# Minibinder substitutions against a colicin D immunity domain protein

The target is the colicin D immunity protein domain-containing protein from Antrihabitans stalactiti.

Target sequence: MHDIRGAELKRGDRGGGLLPMIGRFVTGTSTAQEFELEYLIAFKNDVDRWPESQFALLDSLFADVDDYVADPALRAEVGGLDDDQLRDRARAVYESVGHNI

Starting binder sequence: MKKYKLSKKTIKYFEELGIDYKELYKDGSESSKFEATAILLILVILKSEGKLTKEYIDDAKEFIKLAIKNYNKGLPSYASEFYEYVQKNQ

In silico complex, binder last:
Amino acid sequence: MHDIRGAELKRGDRGGGLLPMIGRFVTGTSTAQEFELEYLIAFKNDVDRWPESQFALLDSLFADVDDYVADPALRAEVGGLDDDQLRDRARAVYESVGHNI
Amino acid sequence: MKKYKLSKKTIKYFEELGIDYKELYKDGSESSKFEATAILLILVILKSEGKLTKEYIDDAKEFIKLAIKNYNKGLPSYASEFYEYVQKNQ
């Protein structure tokens, strides 16, 4: 893994905070499984200060990521969101938070 | 925020990895469950790549214990530190 991207990387933060990360997932640049790990790590490390209403949206997406199950066989057993459902949740948050910036 | 129980997904990950989550959470809040899920996902990925070792499992358990003990303390998160640890050792 190269460190040339590292000026913006902090532990768990791969390119400038939560919004760019969500955007990559919404546009298909990252997979749902990649987004799952990235968001779970990055949400706790997020140094941006959010208004309460925007934080609530980002926090609700964090809960949706926890409800997401990548493996179809496991999802059949325990339930949860699939890739498309997670992407729909992420898109709604991305548009709402991004619009207000 | 509401206190949440461990999700079924997270419980299944613990079980598949042979980690006794009931012992880990016997006296603690489950408020650190999201860090545990991230740490477990790292182990699941390592397993799928044929790189999972007992040492990684044992180390993950220690990071999860710290996350439970030190809830609401410190940046970076313990999941972030475990991720960096794994990256440095590959």

All structures here are models, and their effects on binding are computed estimates that no experiment has tested.

1. Combining K9A, I42V, L75M and Y83F gives a far poorer predicted binder than the starting design, which remains the parent sequence. Originally, binder K9 forms a salt bridge with target E36 and hydrogen bonds to the target backbone at V65, D66 and Y68, while binder I42, L75 and Y83 meet target L37, N45 and I41, respectively. Alanine cannot replace the lysine's bonds, a plausible cause, but the mutant cannot be placed reliably on the target and no substitution is isolated.

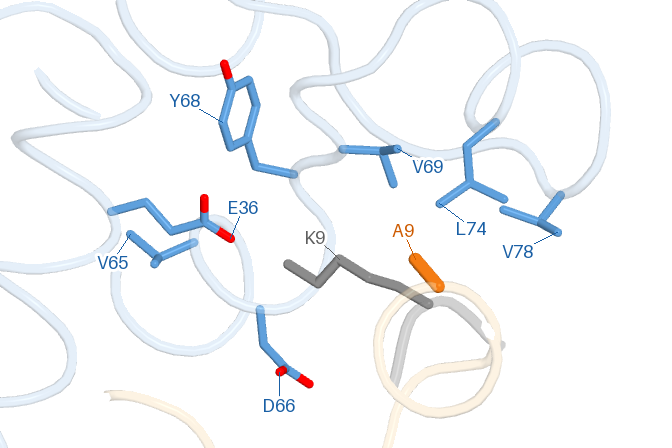
Binder K9A near target E36, V65, D66 and Y68, with the old side chain gray, the new one orange and target residues blue. Only one of the repeated predictions is pictured each time, with dashes for its possible hydrogen bonds; only those that persist from model to model count as bonds in the text.

2. The F34I and L41A mutant is a poorer predicted binder and is dropped. Both side chains shrink on the binder's second helix: position 34 keeps target F62 but loses D66, and position 41 goes from packing against target E36 and L37 to grazing L37 and L40. The lost packing probably outweighs new contacts from binder Y4 to target F62 and D66.

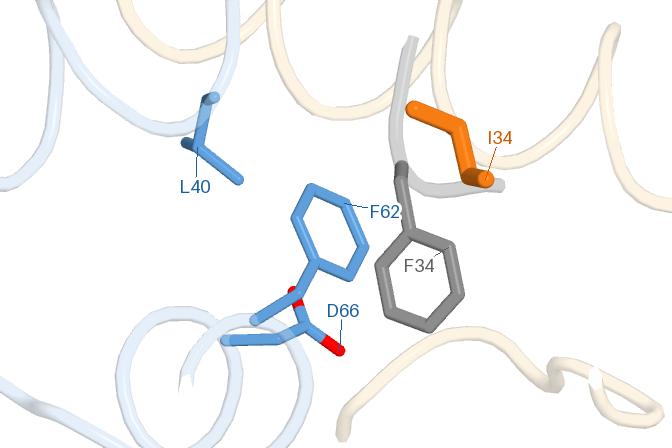
Binder F34I beside target L40, F62 and D66.

3. Together, L6I, S31E, T37V and S80F make a better predicted binder, which becomes the parent sequence. In the fourth helix, binder F80 trades serine's hydrogen bond to target N45 for hydrophobic contact with target L9 and I41. Binder E31 reaches target K44, and position 37 moves from target L40 to D66, which binder I6 brushes and binder S7 now hydrogen bonds. Any of these could contribute.

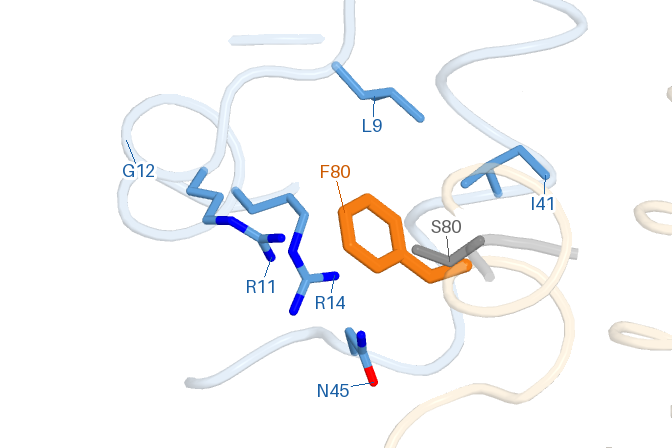
Binder S80F among target L9, R11, I41 and N45.

4. F34Y alone yields a better predicted binder and is carried forward. The ring stays against target F43 and F62, adds contact with target K44 and hydrogen bonds to target D59. Tyrosine seems to suit an aromatic patch with an acidic rim, even though binder E35 loses its salt bridge to target K44.

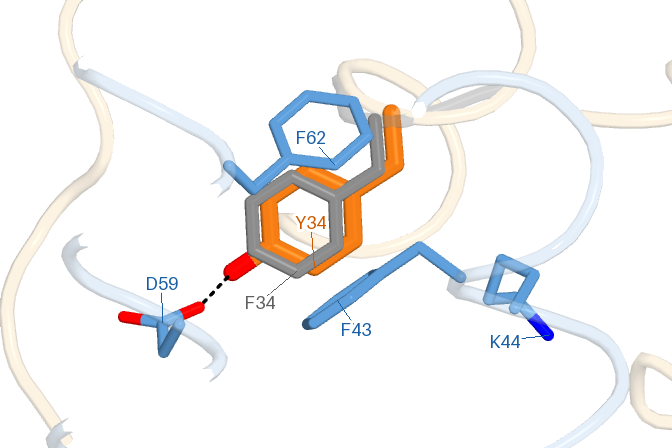
Binder F34Y with target F43, K44, D59 and F62.

5. With S7E, E31S, E35L and V37A, the design is a far poorer predicted binder, so the parent sequence stands. Binder S7 and V37 engage target D66 beforehand, and binder E31 and E35 lie against target K44. None of their replacements holds a stable contact, and the binder shifts position. Removing acids near a lysine and adding one near an aspartate may both hurt.

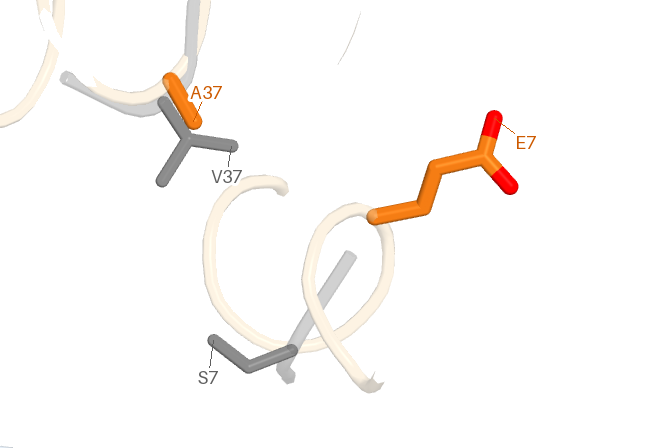
Binder S7E and V37A, with the old binder superimposed on the new pose and no target residue near enough to draw.

6. A38Y with E81A produces a far poorer predicted binder and is discarded. Binder A38, in the second helix, sits against target L40; the tyrosine instead meets target L9, L37 and I41 in a displaced complex. Binder position 81 has no lasting contact either way, so excess bulk at 38 is the likelier cause.

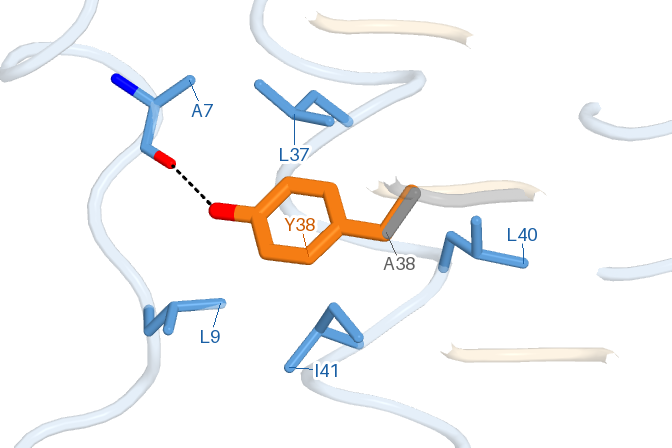
Binder A38Y near target L9, L37, L40 and I41, with the old binder superimposed on the new pose.

7. The mutant carrying A38W, L41R, I45A and Q90L is a far poorer predicted binder and is not kept. In the parent sequence, binder A38, L41 and I45 cover a hydrophobic strip of target L40, L37 and I4, while terminal Q90 only skims the target. No dependable arrangement emerges for the mutant. Crowding, added charge and lost packing along that strip are all possible reasons.

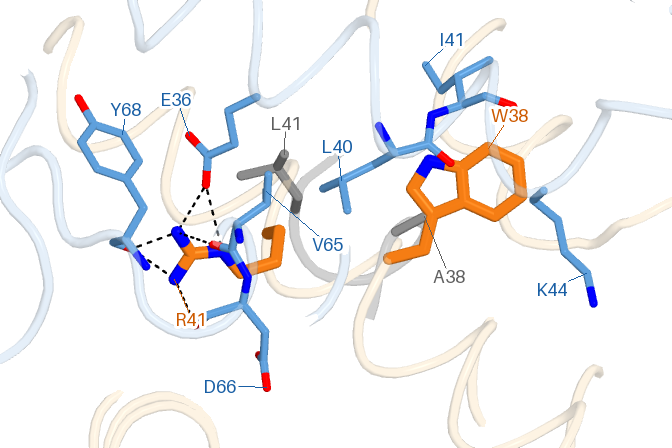
Binder L41R and A38W with target E36, L40, I41 and D66.

8. V37I leaves predicted binding about the same, and valine stays. The extra methyl group reaches target F62 while contact with target D66 persists, suggesting spare room here but little reward for filling it.

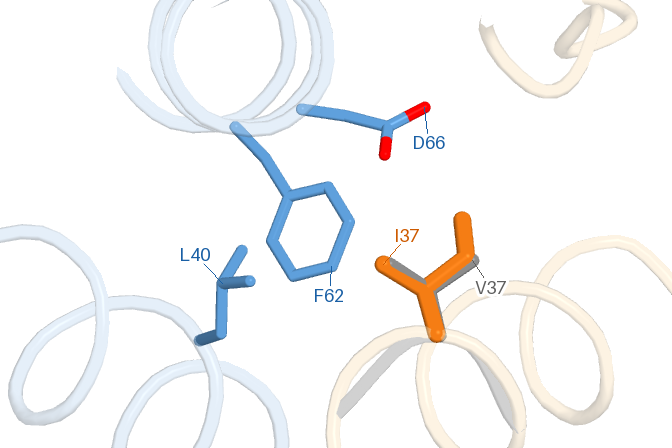
Binder V37I beside target L40, F62 and D66.

9. A poorer predicted binder results from I42A, so isoleucine is retained. This second-helix residue rests against target I4 and I41, whereas alanine scarcely reaches I4. Binder F80 also loses target I41. The larger side chain apparently fills space within a shared hydrophobic cluster.

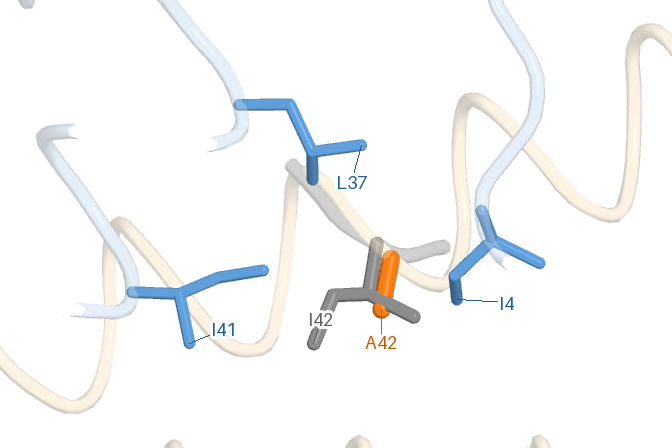
Binder I42A with target I4, L37 and I41.

10. Y13K and E35Q give a comparable predicted binder, leaving the parent sequence in place. Binder position 13, in the first helix, loses target L74, while Q35 still lies against target K44. Hydrogen bonds from binder S7 to target D66 disappear, perhaps offset by gains such as a salt bridge from binder K9 to target D67.

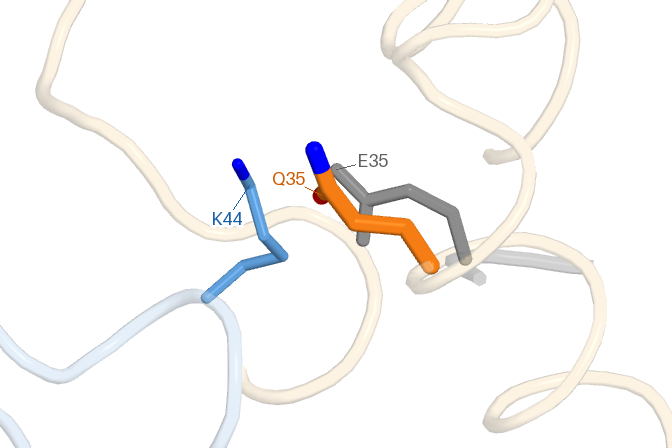
Binder E35Q next to target K44.

11. The I11K mutant is neither a better nor a poorer predicted binder and is not adopted. Neither side chain at this first-helix position consistently touches the target, which probably explains the tolerance.

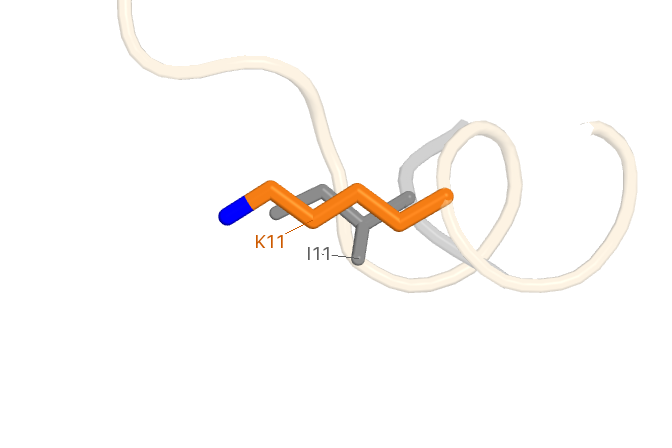
Binder I11K, with no target residue near enough to draw.

12. With L75D, predicted binding is essentially unchanged, and leucine stays. This binder loop residue exchanges packing against target N45 for a salt bridge with target R14, apparently an even trade.

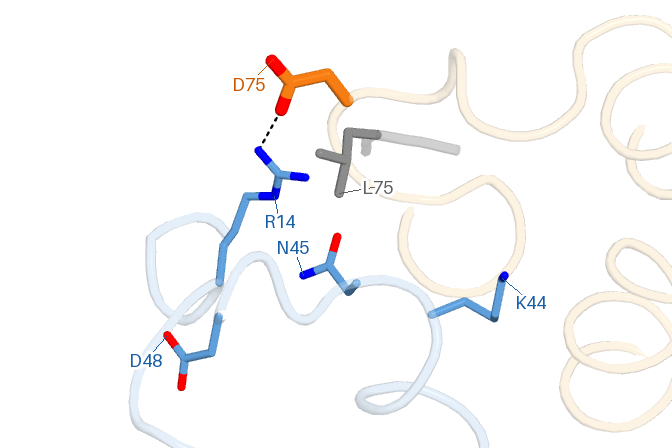
Binder L75D near target R14, K44, N45 and D48.

13. I6L, L41K, I45T and A67G together make a far poorer predicted binder and are set aside. Binder K41 gives up target L37 to bond with target E36 and the backbone of V65, D66 and Y68. Binder T45 loses target I4 and L37, binder L6 and G67 make no regular contact, and the complex rearranges. Uncovering the hydrophobic strip may be responsible, although glycine could also destabilize the binder's third helix.

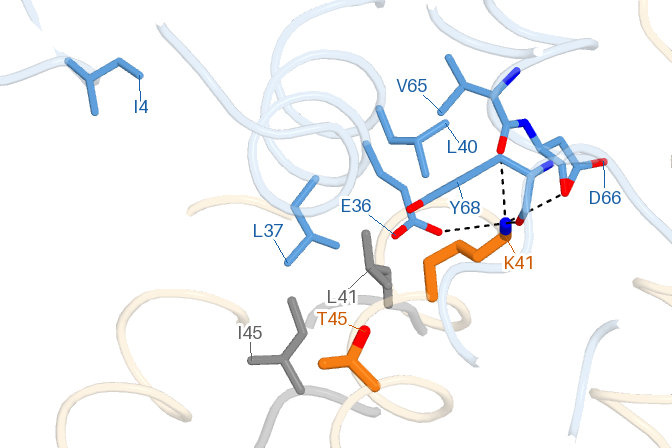
Binder L41K and I45T with target I4, E36, L37, L40 and D66.

14. Pairing Y25N with E35D gives a better predicted binder, and both enter the parent sequence. Binder D35 keeps contact with target K44 and adds a salt bridge, suggesting that the shorter acid is better placed. Elsewhere, binder E81 pairs with target R11 and binder Y83 bonds to the backbone of target A7. Loop position 25 has no stable target contact before or after, but an indirect contribution remains possible.

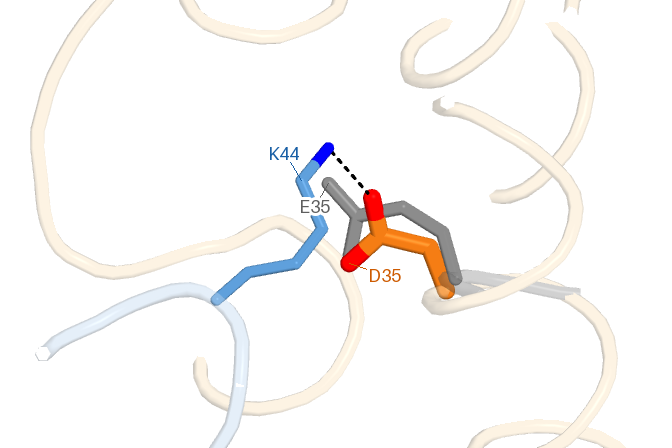
Binder E35D next to target K44.

15. The V37R and Y83W mutant is a similar predicted binder, and neither substitution is kept. Binder R37 adds a salt bridge to target D66 and contacts with target L40 and F62. In the fourth helix, W83 retains target L9 and I41 but lacks tyrosine's hydrogen bonds to the target backbone at I4 and A7. Binder S7 also loses its bonds to target D66, so gains and losses may cancel.

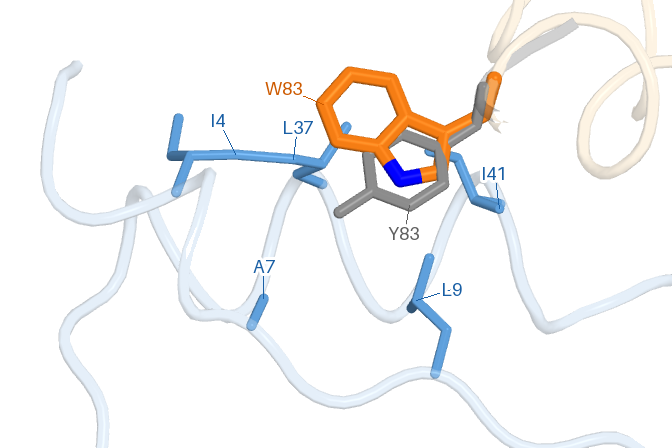
Binder Y83W among target I4, A7, L9, L37 and I41.

16. On its own, L41K makes a poorer predicted binder, and leucine is retained. Lysine again leaves target L37 for a salt bridge with target E36 and bonds to the backbone of V65, D66 and Y68, while binder K9 loses its own bridge to E36. The new lysine seems to sacrifice hydrophobic packing to compete for a site that is already occupied.

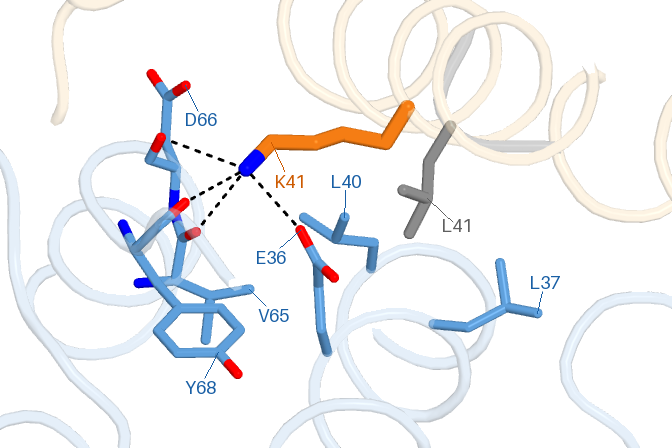
Binder L41K with target E36, L37, V65, D66 and Y68.

17. L75D with F80S gives a roughly equivalent predicted binder, so the parent sequence stands. Binder D75 loses target N45 and finds no lasting partner. Serine replaces the ring's contacts with target L9, K10, R11, I41 and N45 with a hydrogen bond to N45, and binder E81 loses its bridge to target R11. The contacts do not explain why this costs so little, and the result cautions against crediting S80F for mutant 3.

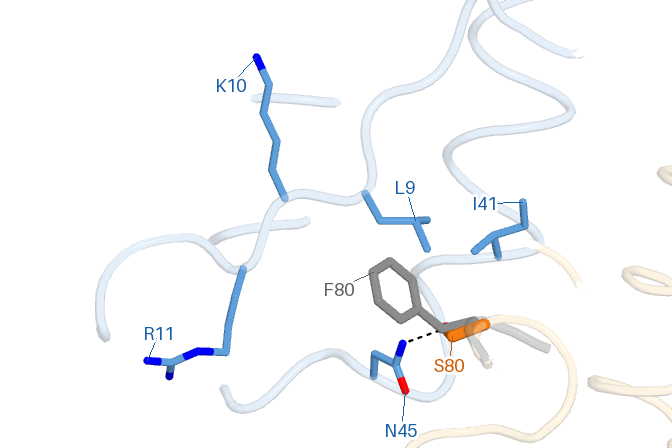
Binder F80S near target L9, K10, R11, I41 and N45.

The best design overall is mutant 14, carrying L6I, Y25N, S31E, F34Y, E35D, T37V and S80F. It is a far better predicted binder than the starting design, and its interface is modeled with confidence.

Final binder sequence: MKKYKISKKTIKYFEELGIDYKELNKDGSEESKYDAVAILLILVILKSEGKLTKEYIDDAKEFIKLAIKNYNKGLPSYAFEFYEYVQKNQ

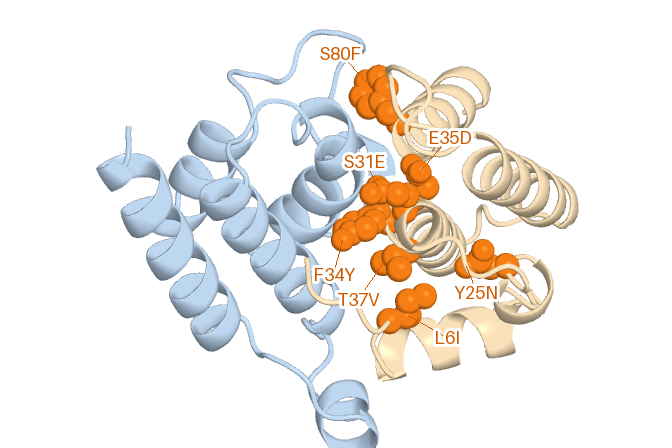
The final complex, with the target pale blue, the binder pale orange and side chains that differ from the start as orange spheres.

The predictions favor a binder whose second helix covers target I4, L37, L40 and I41 with hydrophobic side chains. Single substitutions support binder L41 and I42, while the case for a small A38 and a hydrophobic I45 rests on combined mutants. Tyrosine at binder position 34, packing against target F43 and F62 and bonding to D59, is the only isolated improvement. Aspartate at binder position 35 facing target K44 and lysine at position 9 facing target E36 also appear favored, though neither is tested alone.

Binder positions 11, 13, 75 and 80 tolerate the substitutions tried, and position 37 accepts valine, isoleucine or, alongside Y83W, arginine. The models argue against large aromatics at binder position 38, alanine at 41 or 42, and stripping the contacts with target K44 and D66 together. They also disfavor positive charge at binder position 41, even when it brings new polar bonds.